The target was the flagellar motor switch protein FliN from Desulfurobacteriaceae: MTKQDKRLEDFKDVSLSISLCIGKKFLTLNKILKLKEGDLIEFDKKLEDYLDVYLNGQKFGIGELVIVNDKYSLRLVDLV

The starting binder was a nanobody, numbered sequentially along its chain: ELQLVESGGGLVQAGGSLTVSCAASGRTKSIVAIGWSRQAPGKERELVAGIVVGGIINYADSVKGRFTISRDNAKNTLYLQMNSLKPEDTAMYYCAALSLDPVITSDGDFEYYWGQGTQVTVSG

Predicted complex (target, then binder):
Amino acid sequence: MTKQDKRLEDFKDVSLSISLCIGKKFLTLNKILKLKEGDLIEFDKKLEDYLDVYLNGQKFGIGELVIVNDKYSLRLVDLV
Amino acid sequence: ELQLVESGGGLVQAGGSLTVSCAASGRTKSIVAIGWSRQAPGKERELVAGIVVGGIINYADSVKGRFTISRDNAKNTLYLQMNSLKPEDTAMYYCAALSLDPVITSDGDFEYYWGQGTQVTVSG
């Protein structure tokens, strides 16, 4: 099968925004106003924890960051 | 993997209406876009209508206002309601889906699926 990928022509105008969420943090306004360059904000998730995966703003599943060819990649673990 | 089976095609008079259906089975949760394409004899395949994850719906200009795409997620079924049909709507109608690869790189990886089609013939 010739591999100029004509299969994708049907969806050539489709835009997908993929986002990974490592968490949310609620800070008081007083804490935000005291933030300085170099400060750390710690999230509860550990490096091995799964991340929430969103497509076009809609939760799509969970996944994990992996390295493929020296680049960050997303491996989908479970889908909603 | 993912299977798509179309049904509901047939012969209809110009000005009439017809609904075609697409039953999806297998790895349906990985679908990020699903829609209808058509191909008339001697013409290139064109996307008629599509639904993208997040709720975005797109129509080809040639069918806007006449065709309505919808999806029943509980039944894993995609529909195309075609009204005010014209002879130029005569084509093989294909259900098509774009599915995410289990591993998503910075370049994006997708799998494309389509069914065998259902014939719609509009007589004048």

The site on FliN combined a helical stretch bearing Asp10 and Phe11, a loop carrying Val14 and Leu16, and strands presenting Leu55, Phe60, Arg75 and Leu76. All three binder CDR loops and part of the framework touched it. Structures and binding effects alike were computed, and would need experiments to confirm them.

Each variant was made from the current lead, initially the starting nanobody, and its substitutions were kept only if predicted binding improved. Substituted residues belong to the binder, and their contact partners to FliN.

## Variant 1

Valine 32 to isoleucine was paired with threonine 105 to serine. Val32 lay against FliN's Leu16, Leu55 and Phe60, while Thr105 grazed Ser73. Predicted binding was weaker. The binder could not be placed reliably, and neither substitution could be blamed alone.

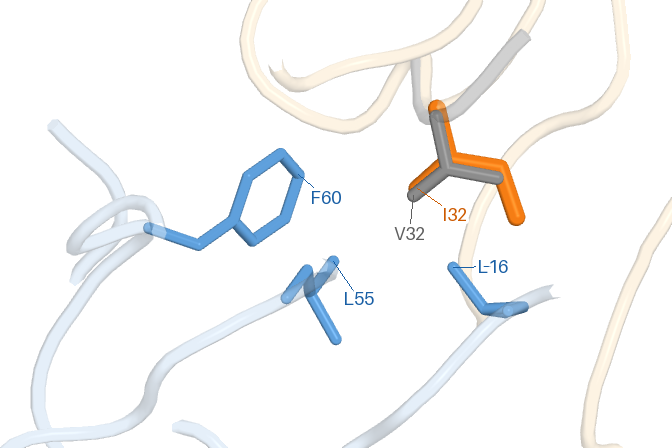
Valine 32 (gray) to isoleucine (orange), with target Leu16, Leu55 and Phe60 in blue. Only one of the repeated predictions is pictured each time, with dashes for its possible hydrogen bonds; only those that persist from model to model count as bonds in the text.

## Variant 2

Valine 53 to leucine came with serine 106 to aspartate. Val53 contacted Leu55 and Phe60 and made a backbone hydrogen bond to Asn56; Ser106 brushed Lys71. The predicted effect was negative. No dependable structure emerged to explain it.

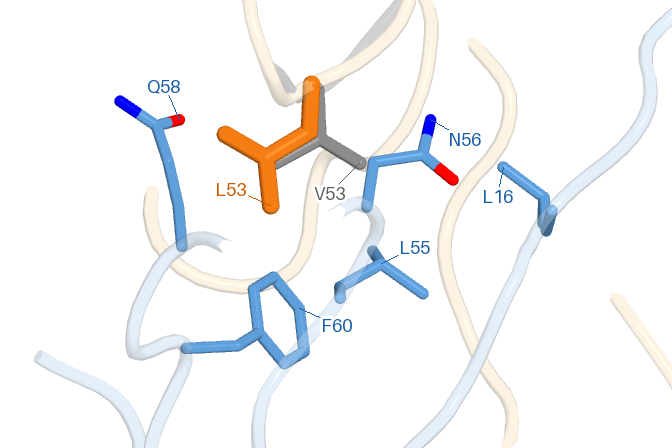
Valine 53 to leucine, near target Leu55, Asn56 and Phe60.

## Variant 3

Tyrosine 112 to alanine removed a CDR3 ring that rested on Arg7, Asp10 and Phe11, from a residue hydrogen-bonded to Asp10. The variant was a better predicted binder and became the current lead.

Ala112 sat against Arg7, Leu8 and Phe11. The binder's Trp114 now met Arg7 and hydrogen-bonded to Asp10, while its Leu47 lost contact with Asp10. The smaller side chain probably let the target helix settle against Trp114.

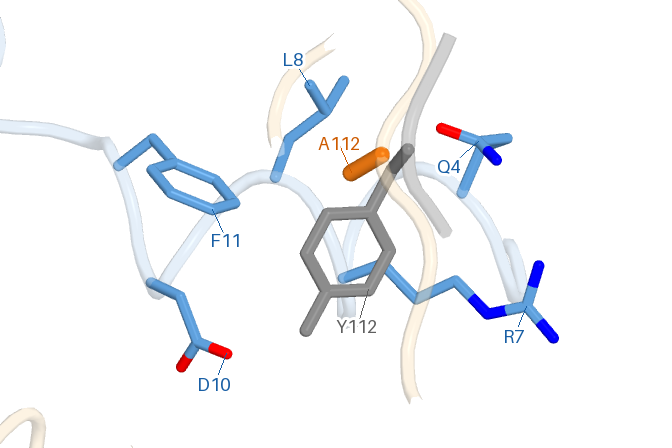
Tyrosine 112 to alanine, with target Arg7, Leu8, Asp10 and Phe11.

## Variant 4

Lysine 29 to leucine altered a CDR1 residue lying against Leu79 and Val80. It was predicted to be severely damaging, and the binding geometry became uncertain. Despite those hydrophobic neighbors, lysine's reach or charge may have mattered.

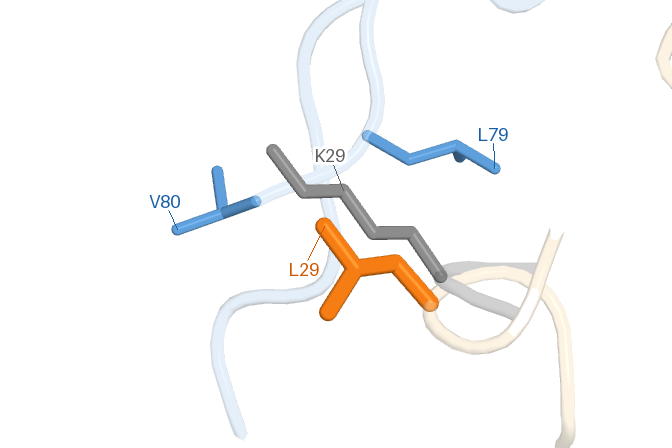
Lysine 29 to leucine, beside target Leu79 and Val80.

## Variant 5

Alanine 97 to methionine accompanied proline 102 to tyrosine. Ala97 scarcely reached Phe11, and Pro102 shared a backbone hydrogen bond with Leu76. The pair was computed to be unfavorable and gave no reliable complex. A bulky ring might have disturbed the backbone pairing, but its effect was not isolated.

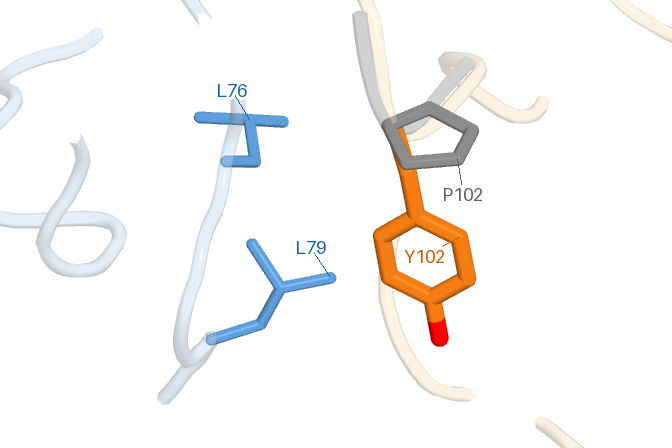
Proline 102 to tyrosine, near target Leu76 and Leu79.

## Variant 6

Valine 53 to methionine lengthened the CDR2 side chain touching Leu55 and Phe60. This was a poorer predicted binder, with no trustworthy placement. Together with the earlier leucine variant, it suggested limited room here.

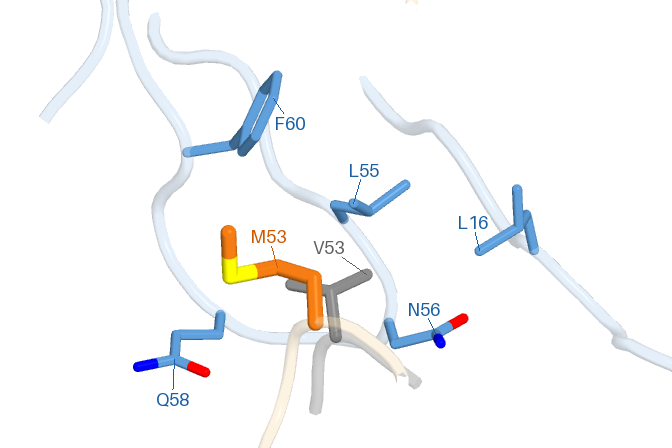
Valine 53 to methionine, near target Leu55, Asn56 and Phe60.

## Variant 7

Leucine 100 to isoleucine reshaped a CDR3 residue that contacted Leu76 in the current lead. The predicted effect was positive, and the substitution was kept. Ile100 reached both Phe60 and Leu76, so branching nearer the backbone apparently fitted this hydrophobic surface better.

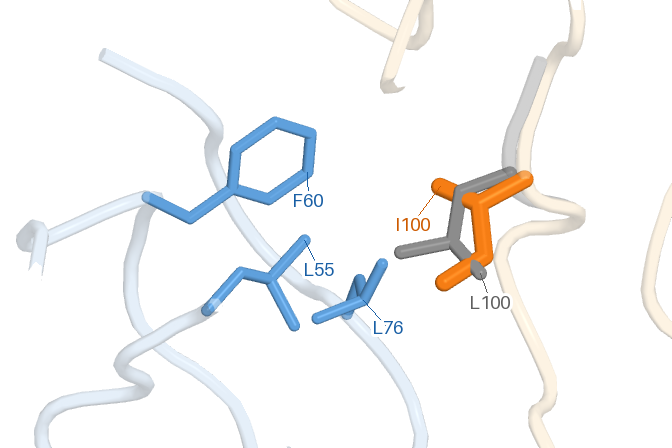
Leucine 100 to isoleucine, with target Leu55, Phe60 and Leu76.

## Variant 8

Glutamate 111 to threonine removed a charge from a CDR3 residue that skimmed Gln4. It was predicted to be tolerated, without gain, and was not kept. Threonine's contact was equally faint, consistent with a peripheral position.

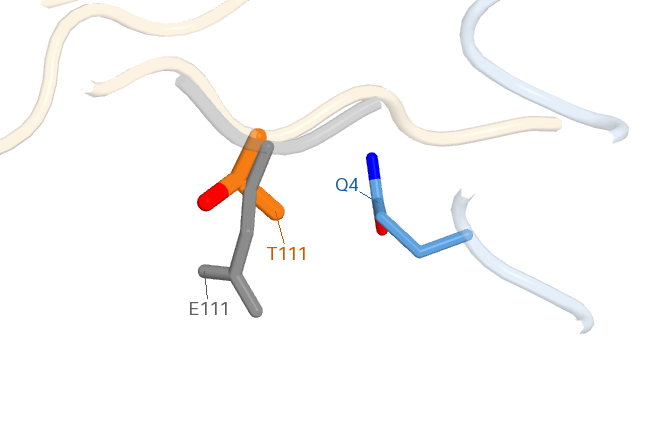
Glutamate 111 to threonine, beside target Gln4.

## Variant 9

Proline 102 to glutamate was combined with aspartate 109 to glycine. Pro102 paired with the backbone of Leu76, whereas Asp109 had no lasting partner on FliN. Predicted binding was stronger, and both substitutions entered the current lead.

Glu102 preserved the backbone bond, lay along Arg75 and formed a salt bridge with it. Gly109 still lacked a steady contact. Charge pairing offered a plausible explanation, although glycine could also have helped by changing loop flexibility.

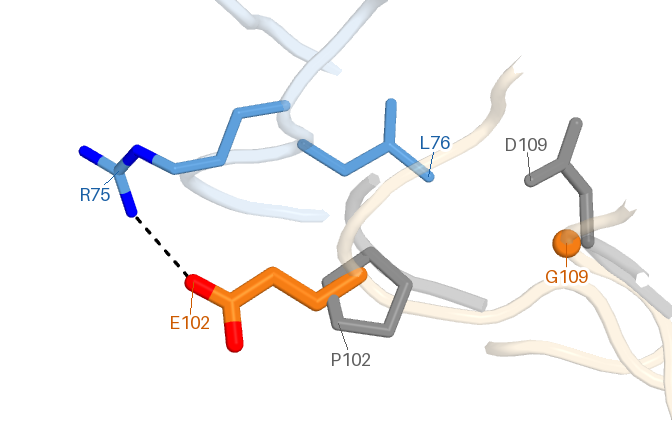
Proline 102 to glutamate and aspartate 109 to glycine, with target Arg75 and Leu76.

## Variant 10

Valine 32 to isoleucine and threonine 105 to serine were tried again in this new background. Val32 still touched Leu16, Leu55 and Phe60, and Thr105 now rested on Val68 and Ser73. The combination was computed to be unfavorable.

Ile32 lost Leu55, and Ser105 retained only a glancing contact with Ser73. Either loss could have been responsible.

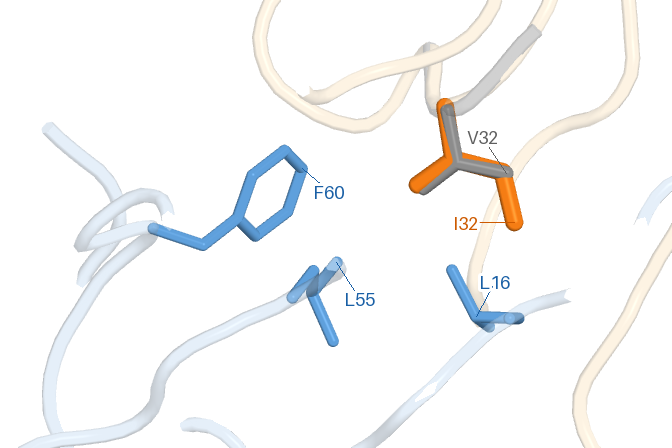
Valine 32 to isoleucine, among target Leu16, Leu55 and Phe60.

## Variant 11

Alanine 97 to methionine and aspartate 101 to methionine changed CDR3 residues in marginal contact with Phe11 and Leu76, respectively. Predicted binding was essentially unchanged, so the current lead stayed.

Neither methionine made a closer contact. Elsewhere, binder Glu111 gained Gln4, while Lys29 lost target Val80 and Val53 lost target Gln58. The tolerance of Met97 here hinted that tyrosine had been the difficulty in variant 5.

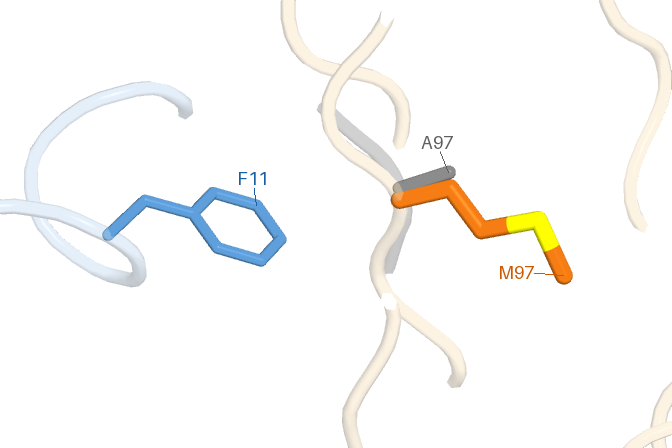
Alanine 97 to methionine, near target Phe11.

## Variant 12

Valine 32 to aspartate changed the CDR1 residue facing Leu16, Leu55 and Phe60. Predicted binding was far weaker, and no convincing arrangement was found. Burying a carboxylate among nonpolar side chains probably cost hydration without supplying a compensating partner.

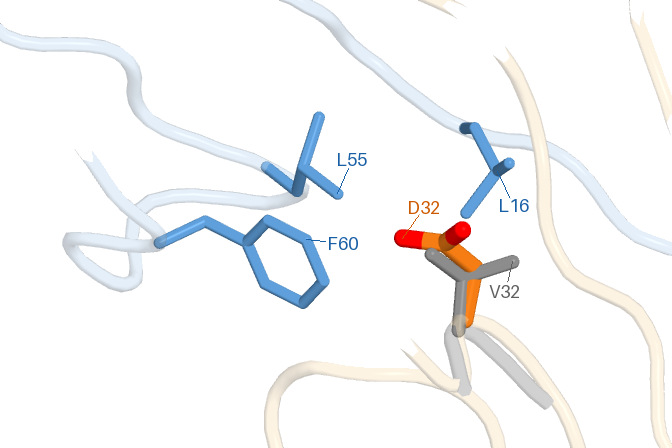
Valine 32 to aspartate, laid onto the earlier design's pose, with target Leu16, Leu55 and Phe60.

## Variant 13

Valine 103 to asparagine replaced a CDR3 side chain resting on Arg75. The predicted effect was negative.

Asn103 only brushed Leu74 and Arg75. The binder's Glu102 also lost its packing and salt bridge with Arg75, and its Thr105 lost Val68. Valine may have held the arginine in position and steadied the neighboring loop residues.

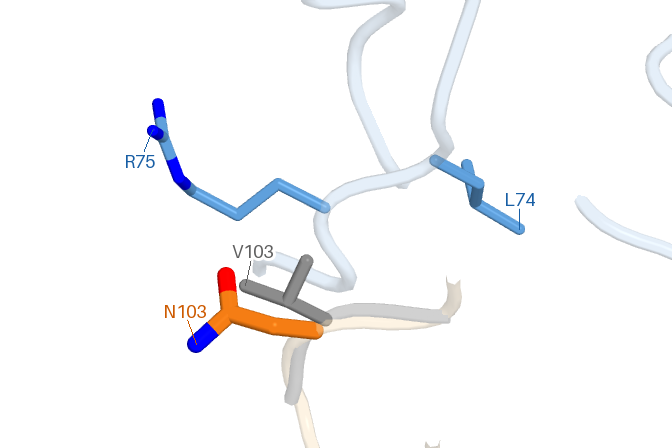
Valine 103 to asparagine, beside target Leu74 and Arg75.

## Variant 14

Serine 30 to methionine enlarged a CDR1 residue that lightly touched Phe60 and Leu79. The result was a poorer predicted binder.

Met30 settled against Leu79, but binder Lys29 lost both Leu79 and Val80, and binder Val53 lost Gln58. The new contact seemed to come at the expense of existing ones.

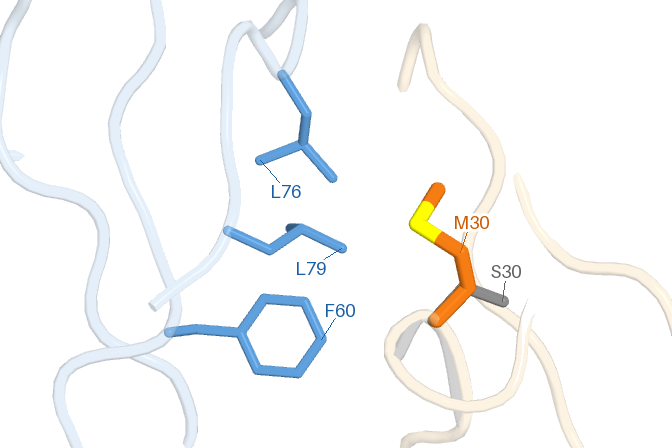
Serine 30 to methionine, with target Phe60, Leu76 and Leu79.

## Variant 15

Phenylalanine 110 to isoleucine replaced a CDR3 ring lying against Leu16. It was computed to be highly unfavorable.

Ile110 merely grazed Leu8 and Leu16. The binder's Ala112 lost Phe11, although its Leu47 regained Asp10. The ring probably filled space between the target's helix and loop that isoleucine could not.

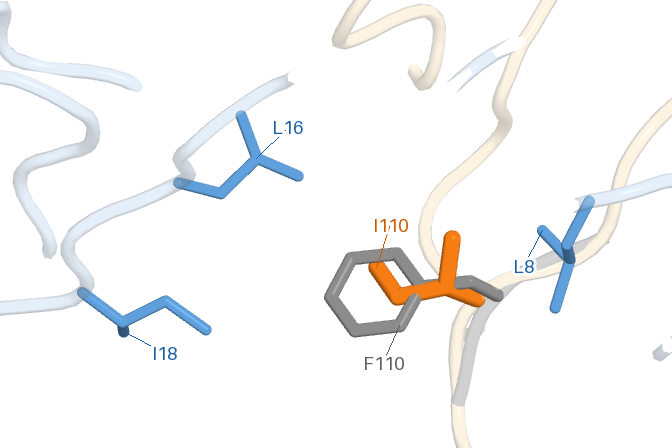
Phenylalanine 110 to isoleucine, with target Leu8, Leu16 and Ile18.

## Variant 16

Valine 52 to serine was joined by isoleucine 56 to valine in CDR2. Val52 contacted Val14, and Ile56 just reached the target's Asn56. Together they were predicted to be damaging.

Ser52 only skimmed Val14 and Asn56, and Val56 had no persistent contact. Binder Val53 shifted its packing from Gln58 to Asn56, and binder Leu47 regained Asp10. Reduced hydrophobic contact with Val14 was a plausible cause, though not tested separately.

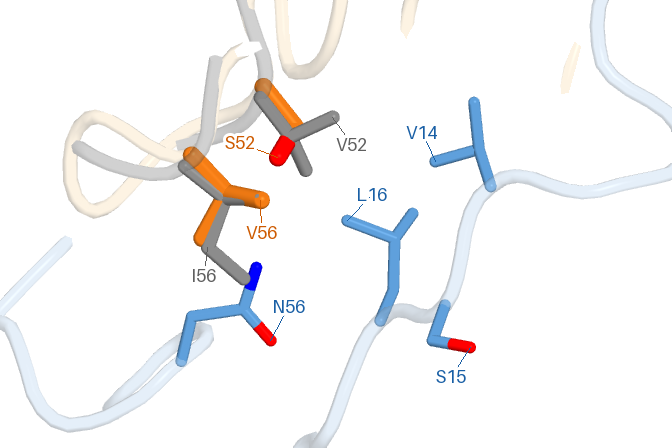
Valine 52 to serine and isoleucine 56 to valine, with target Val14 and Asn56.

## Variant 17

Valine 52 to leucine was paired with threonine 105 to serine. Val52 touched Val14, and Thr105 touched Val68 and Ser73. Predicted binding was weaker.

Leu52 kept Val14, but Ser105 lost Val68 and hardly reached Ser73, and binder Val53 lost Gln58. Threonine's methyl group may have been useful, yet serine was never tried alone at position 105.

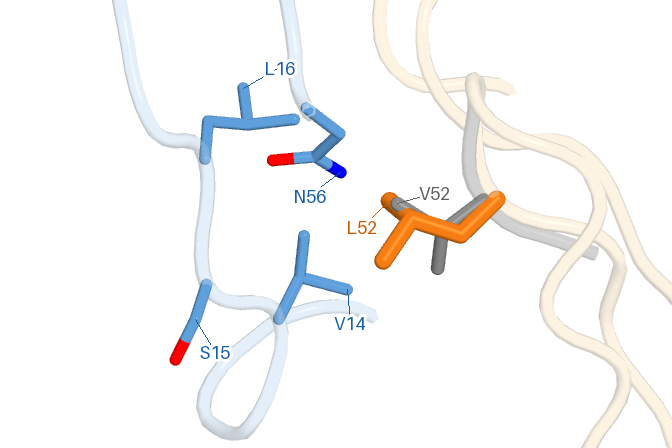
Valine 52 to leucine, near target Val14, Ser15, Leu16 and Asn56.

## The resulting design

The best design was variant 9: ELQLVESGGGLVQAGGSLTVSCAASGRTKSIVAIGWSRQAPGKERELVAGIVVGGIINYADSVKGRFTISRDNAKNTLYLQMNSLKPEDTAMYYCAALSIDEVITSDGGFEAYWGQGTQVTVSG

It carried tyrosine 112 to alanine, leucine 100 to isoleucine, proline 102 to glutamate and aspartate 109 to glycine. Its predicted binding was far stronger than the starting nanobody's, with moderate confidence in the modelled interface.

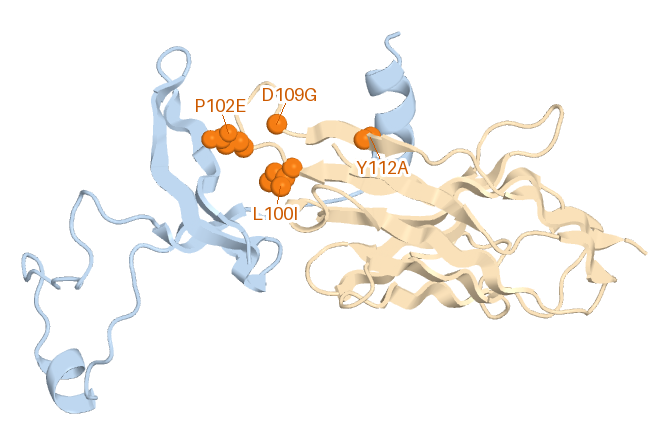
The final complex, with the target pale blue, the binder pale orange and side chains differing from the start as orange spheres.

The predictions favored closely fitted hydrophobic side chains on the binder: Val32 and Val53 against FliN's Leu55 and Phe60, Val52 against Val14, Ile100 against Phe60 and Leu76, and an aromatic Phe110 against Leu16. At the target helix, they favored a small residue at binder position 112. There, binder Ala33, Ala96 and Leu98 covered Phe11, while framework Ser37, Arg45 and Trp114 supplied polar partners for Asp10.

Along the target strand, the preferred design paired the backbones of binder residues 102 and 104 with Leu76 and Leu74. It set an acidic Glu102 and a nonpolar Val103 against Arg75, and kept Thr105 against Val68 and Ser73.

The clearest binder changes to avoid, by these predictions, were aspartate at position 32, leucine in place of Lys29 and loss of the ring at 110. Larger side chains at 30 and 53 and a polar one at 103 were also disfavored, suggesting that fit mattered more to this surface than added hydrophobic bulk.